The target was a KTSC domain-containing protein, or possibly a single domain of it, with this sequence: MKRYRNLDGNSGVTAYECGDGFIRIRFINGDTYEYTDEATGPEHVANLRQLARAGRGLATYVSRFVHDDYARKF

The starting binder was an antibody Fv: VH: EVQLVQSGAEVKKPGASVKVSCKASGYTLDDYLMHWVRQAPGQGLEWIGGISPQFRLLFYRRKFQGRVTMTADTSTSTVYMELSSLRSEDTAVYYCARRDFYYDFKLYWGQGTLVTVSS VL: DVQVTQSPSSLSASVGDRVTITCRSSESVPKIFGKDLLSWYLHKPGKAPQLLIYEASNRESGVPDRFSGSGSGTDFTLTISSLQPEDFATYYCQQDYKGTLTFGQGTKVEIK

This is the structural model for those sequences.
Amino acid sequence: MKRYRNLDGNSGVTAYECGDGFIRIRFINGDTYEYTDEATGPEHVANLRQLARAGRGLATYVSRFVHDDYARKF
Amino acid sequence: EVQLVQSGAEVKKPGASVKVSCKASGYTLDDYLMHWVRQAPGQGLEWIGGISPQFRLLFYRRKFQGRVTMTADTSTSTVYMELSSLRSEDTAVYYCARRDFYYDFKLYWGQGTLVTVSS
Amino acid sequence: DVQVTQSPSSLSASVGDRVTITCRSSESVPKIFGKDLLSWYLHKPGKAPQLLIYEASNRESGVPDRFSGSGSGTDFTLTISSLQPEDFATYYCQQDYKGTLTFGQGTKVEIK
Repeated sequence: MKRYRNLDGNSGVTAYECGDGFIRIRFINGDTYEYTDEATGPEHVANLRQLARAGRGLATYVSRFVHDDYARKF
Repeated sequence: EVQLVQSGAEVKKPGASVKVSCKASGYTLDDYLMHWVRQAPGQGLEWIGGISPQFRLLFYRRKFQGRVTMTADTSTSTVYMELSSLRSEDTAVYYCARRDFYYDFKLYWGQGTLVTVSS
Repeated sequence: DVQVTQSPSSLSASVGDRVTITCRSSESVPKIFGKDLLSWYLHKPGKAPQLLIYEASNRESGVPDRFSGSGSGTDFTLTISSLQPEDFATYYCQQDYKGTLTFGQGTKVEIK
């Protein structure tokens, strides 16, 4: 997993992993969520990857636009 | 407070394109989502799409996908909505509506732009 | 794709009447921090829509206390406790659904 830069300083996201048709996001409580093209939608997955790489807005996007549409929770 | 000023009314022929601008002024936060909503005569409010320039996010209602393009010029705090292949049923008042990305869920509206499509 | 239906589509009322408008969503309205992302707007011809209620029940600053919102999940209500002359307008509920905006078809409140 790559470290989430957290450029705004208050995100609960700590790390992420991008792959073909998915992103995994780890939160500060240790939980990891996997978002996929089929479970979440390909446009949302693309946006999540873009925000993860940008280092800001990722947690807000998850809460406002994706909600509980993850494929798996670890 | 945020003020949104839209470009003036337009009259277009069927098959043409129209580009409406929405400029933010006054106190504004940089991280926002700008929506476009229209109201045709005798109809309700209809969402077209949205753009967040700072995050490079684009959302289009499926009905308009392929005919609508939204762009932004962050140096002038202006967003644009372009609708192509105009038909008479595209006659409407077009609104921009701004929402903060982080801090509240409220929409702040522009004054509206009348677009008339007639032969 | 979510559908949002308002009831009634129109109504006639007198000044002083209590008015109730309902909004029903085909799917549960999204929540953020336990708050439903549903808003109510007042719209008059030639003016921008005016926010009345956000997060289902929170009154926007400057909105008179005769306006109140309630509900959760799929069913929401806007109540005007005592209708005033300036309240004759069209009312819309609006849901923020996964990055999209969905409006009800509107409720026109007319003078009797």

The site combined helical residues, including L51, Y61, R64 and F65, with loop residues such as R56, G57, H67 and D69. Binder residues are marked VH or VL and numbered sequentially along each chain; unmarked residues are the target's. All structures and changes in binding were computed, not measured. The starting Fv was the first baseline, and only a variant that improved on the baseline succeeded it.

VH F55->E, compared with the baseline, was predicted to reduce affinity sharply. The phenylalanine had rested against L51, R56 and G57, its backbone hydrogen-bonding to Q50, whereas the variant could not be placed reliably. Exchanging a ring for a charge beside nonpolar L51 was probably costly.

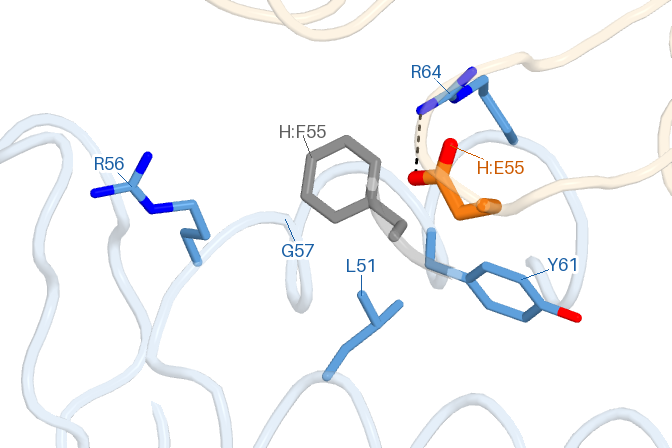
VH F55->E, with the old side chain in gray, the new in orange, and target L51, R56, G57, Y61 and R64 in blue. Only one of the repeated predictions is pictured each time, with dashes for its possible hydrogen bonds; the description keeps to bonds found in a majority of the models.

After VL F33->Y, predicted affinity improved, and this variant became the baseline. Neither ring made a lasting contact with the target, so the contacts did not explain the benefit of the added hydroxyl.

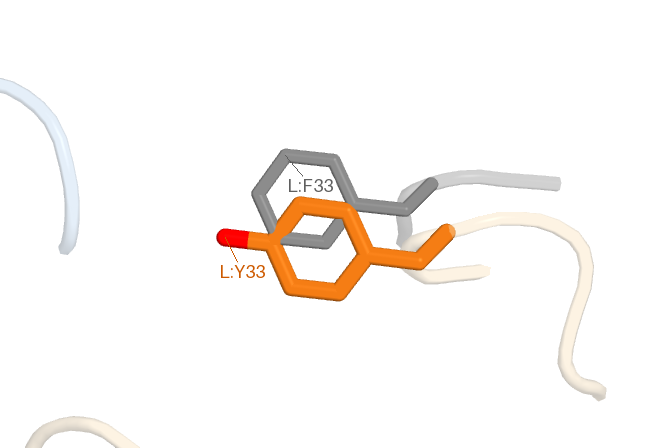
VL F33->Y, with no target residue close enough to draw.

For the binder carrying VH D31->I, VH F55->Y and VH Y103->I, modelled association was about on par with the baseline. The isoleucines gave up a salt bridge to R56 and glancing contacts with N10 and R64. The binder shifted, and VH Y55 settled against N47, Y61 and F65, which may have offset the losses.

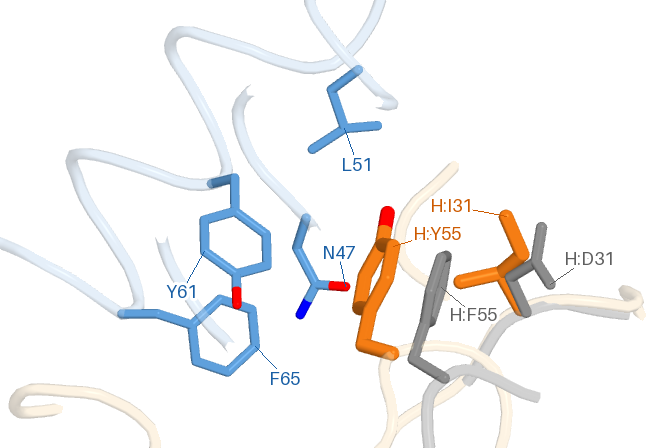
VH F55->Y and VH D31->I with target N47, L51, Y61 and F65, the old binder overlaid on the new pose.

VL I32->H was expected to leave affinity essentially intact. Histidine kept the packing against R64 and added a hydrogen bond to S63, but VH F59 left F65 and VL K98 left H67. These changes may have cancelled out, and isoleucine stayed.

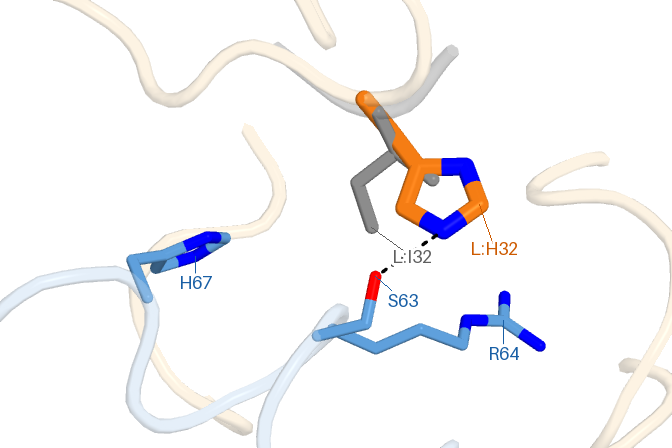
VL I32->H beside target S63, R64 and H67.

What VL G99->D did was greatly reduce predicted binding. Glycine had only grazed F65, yet with aspartate no dependable complex emerged. The position may have lacked room for a side chain, or needed a backbone shape that glycine adopts most easily.

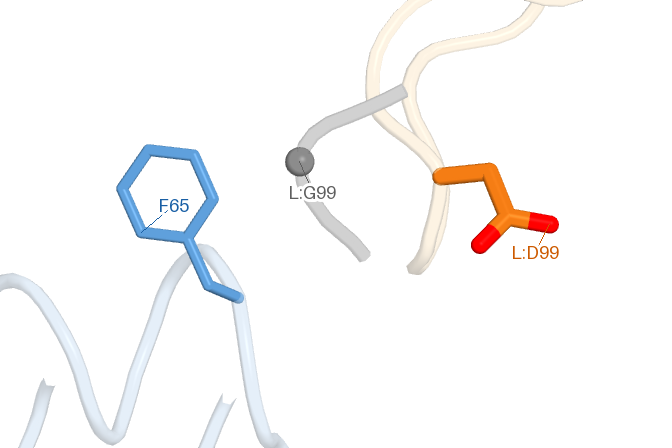
VL G99->D near target F65, with the variant overlaid on the earlier pose.

Adding VH Y102->D was predicted to make binding much weaker. Tyrosine had lain against G57 and T60 while hydrogen-bonding to D8 and the G57 backbone; the variant had no convincing placement. Aspartate was probably too short to do the same work, and may have repelled D8.

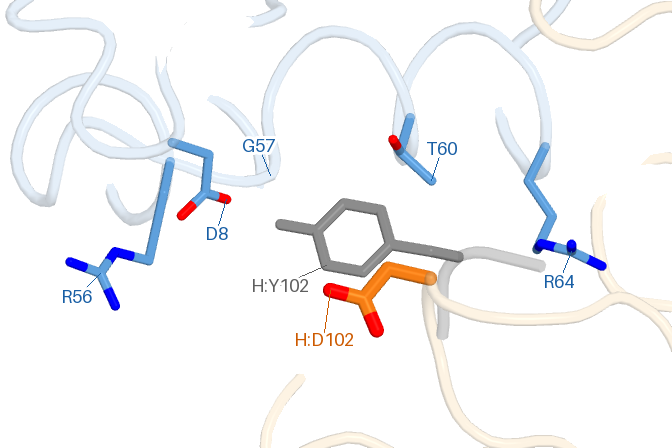
VH Y102->D with target D8, R56, G57, T60 and R64.

Relative to the baseline, VH L57->M was predicted to reduce affinity. Both side chains touched N47, L51 and Y61, so the contacts offered no explanation. Perhaps branched leucine fitted better than the more flexible methionine.

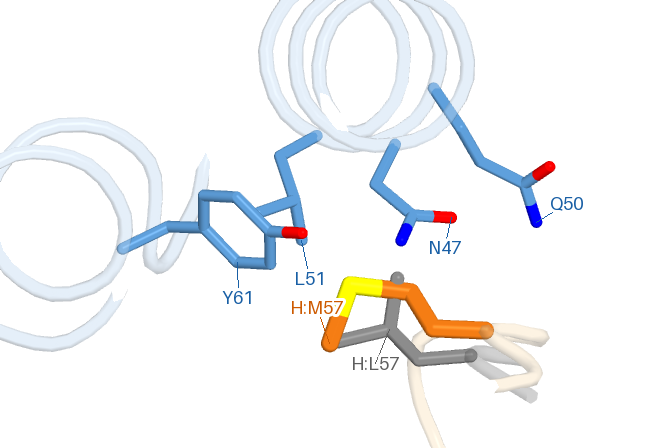
VH L57->M beside target N47, Q50, L51 and Y61.

After VH D104->N, computed affinity fell steeply. Aspartate had only brushed R64, but its neutral counterpart left the binding position uncertain. So faint a contact hardly explained the loss, although negative charge in this part of the loop may have helped near the arginine.

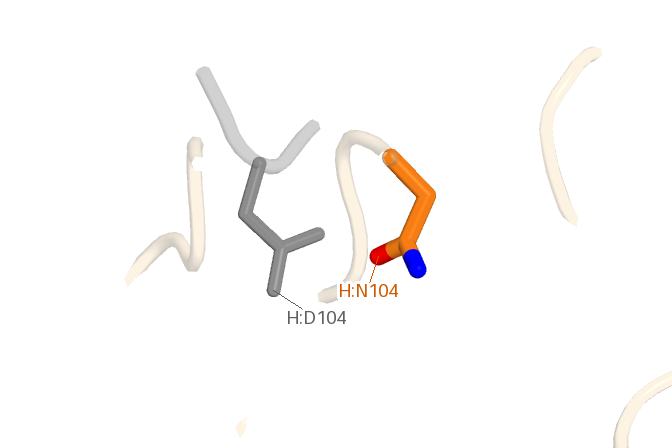
VH D104->N overlaid on the earlier pose, with no target residue close enough to draw.

With VL G99->Y, modelled association was strongly disfavored. The slight contact with F65 again gave way to an unreliable complex. Since an acid and an aromatic had both failed, glycine's size or flexibility seemed the likelier requirement.

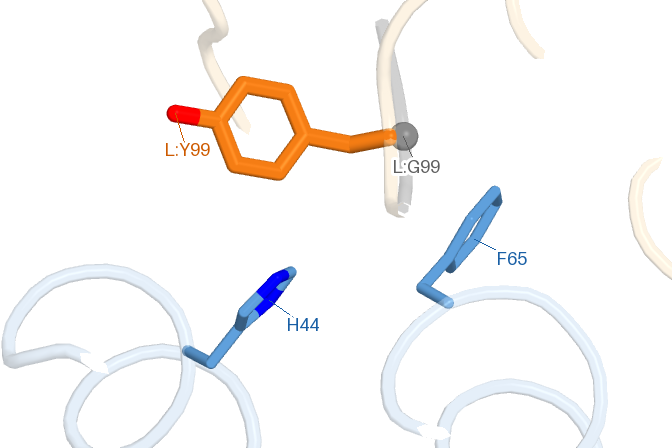
VL G99->Y near target H44 and F65.

VH Y103->G was expected to raise affinity, and it entered the baseline. Tyrosine had skimmed N10 and R64, whereas glycine made a backbone hydrogen bond to R64. VH D100 lost its own backbone bond to that arginine, VH R99 moved away from it, and VH F101 left F65. Removing the ring probably let the loop settle differently around R64.

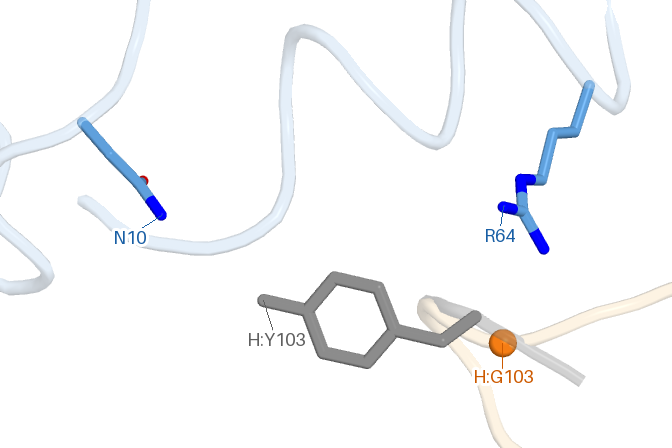
VH Y103->G with target N10 and R64.

VL K31->Q basically left predicted binding as it was, and was not kept. Lysine had scarcely reached H67 and glutamine held no stable contact, suggesting that this side chain contributed little.

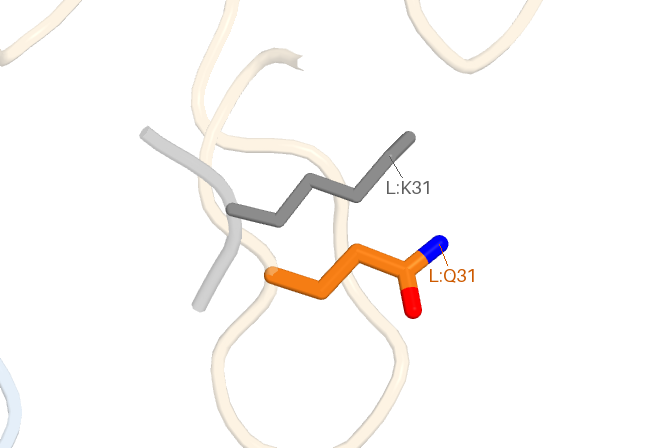
VL K31->Q, with no target residue near enough to show.

Adding VH D104->P, VH F105->D and VL I32->L was predicted to tighten binding, and all three were kept. VL L32 lay against S63 and R64, where isoleucine had met R64 and H67. VH P104 remained marginal to R64, and VH D105 only grazed it where phenylalanine had packed. VH R99 also returned to the vicinity of R64. Proline may have stiffened the loop while the new aspartate restored its negative charge, but no replacement could be credited alone.

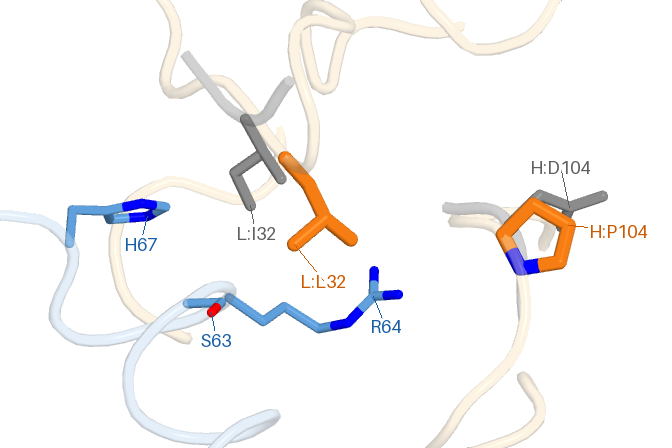
VL I32->L and VH D104->P with target S63, R64 and H67.

Together, VH D31->R, VL Y33->F and VL L37->F were predicted to reduce affinity. VH R31 exchanged a salt bridge with R56 for one with D8, leaving its positive charge near R56. VL F33 kept the S63 contact that tyrosine had by then acquired, and VL F37 pressed against R64 as VL L32 lost it. Repulsion or reversal of the earlier tyrosine gain could have been responsible.

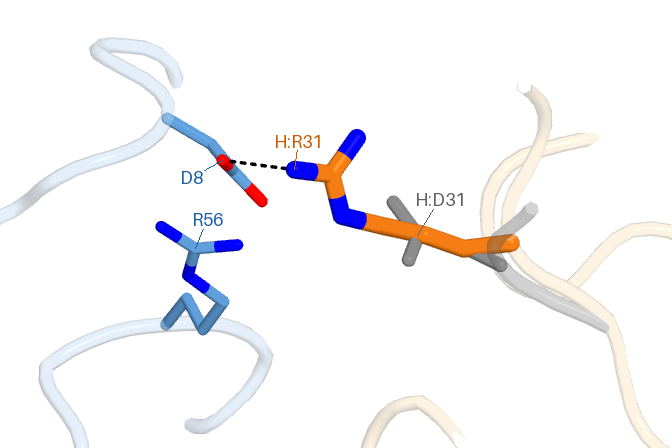
VH D31->R with target D8 and R56.

After VH R99->L, predicted affinity improved, giving a new baseline. Arginine had packed against R64 despite their shared positive charge. Leucine kept the packing without the repulsion, the likely source of the gain. Meanwhile, VH F101 reached Y61 and VH L57 left L51.

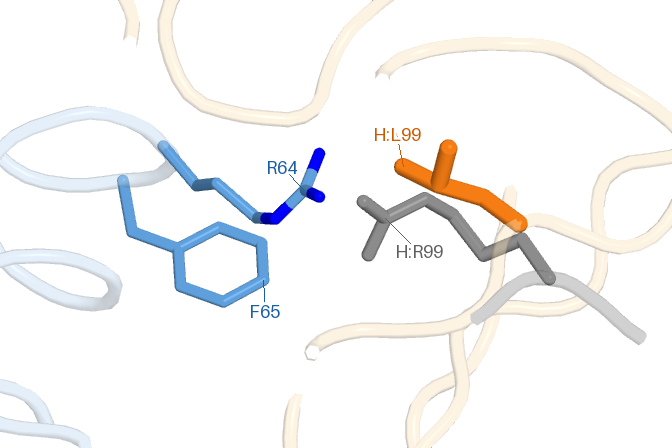
VH R99->L beside target R64 and F65.

For the binder carrying VH F101->Y, VL K31->D and VL K98->Y, computed association was disfavored. VH Y101 hydrogen-bonded to the backbones of G57 and Y61, while VL D31 remained peripheral. VL Y98 lay against F65 and H67, forfeiting the salt bridge to D69, and VH G103 lost its bond to R64. Those losses may have outweighed the gains, even a new salt bridge from VL D96 to R64.

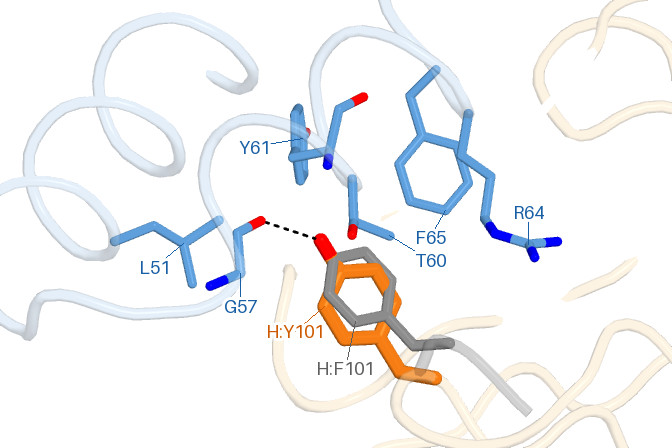
VH F101->Y among target L51, G57, T60, Y61, R64 and F65.

VH L99->Y was expected to lower affinity. Both residues packed against R64, and VH L57 regained L51, so the contacts did not account for the drop. A compact nonpolar side chain apparently suited this position better than either arginine or a bulky ring.

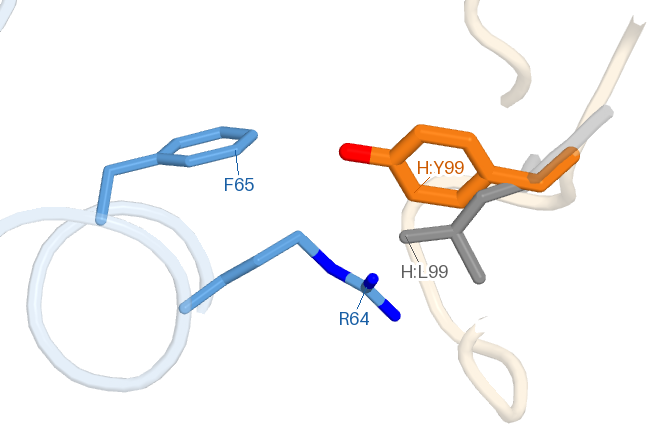
VH L99->Y beside target R64 and F65.

The best design carried VH R99->L, VH Y103->G, VH D104->P, VH F105->D, VL I32->L and VL F33->Y. Its interface was modelled with confidence, and it was predicted to bind far better than the starting Fv.

Its sequence was: VH: EVQLVQSGAEVKKPGASVKVSCKASGYTLDDYLMHWVRQAPGQGLEWIGGISPQFRLLFYRRKFQGRVTMTADTSTSTVYMELSSLRSEDTAVYYCARLDFYGPDKLYWGQGTLVTVSS VL: DVQVTQSPSSLSASVGDRVTITCRSSESVPKLYGKDLLSWYLHKPGKAPQLLIYEASNRESGVPDRFSGSGSGTDFTLTISSLQPEDFATYYCQQDYKGTLTFGQGTKVEIK

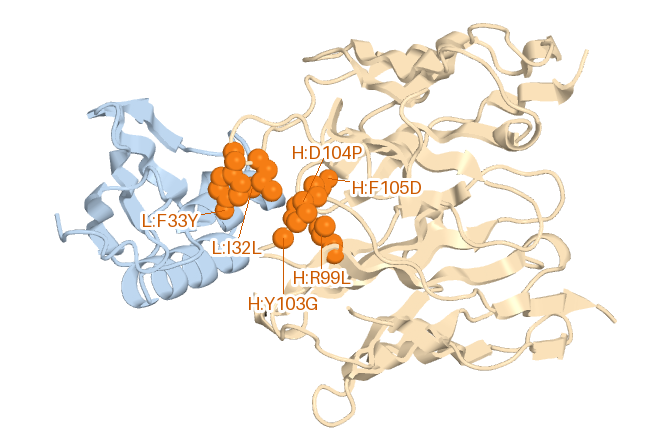
The final complex, with the target in pale blue, the binder in pale orange and the changed side chains as orange spheres.

Overall, the predictions favored surrounding R64 with nonpolar packing, from VH L99 and VL L32, and backbone hydrogen bonds, from VH F101 and VH G103. The hydrophobic patch of L51, Y61 and F65 was covered by VH L33, VH F55, VH L57, VH F59 and VH F101, while VL P30 met H67 and VL K98 paired with D69. The predictions also favored VH Y102, VL Y33 and VL G99, and possibly an acid at VH 104 or VH 105. They argued against acids at VH 55 and VH 102, methionine at VH 57, added bulk at VL 99, and a positive charge or large ring at VH 99, next to R64.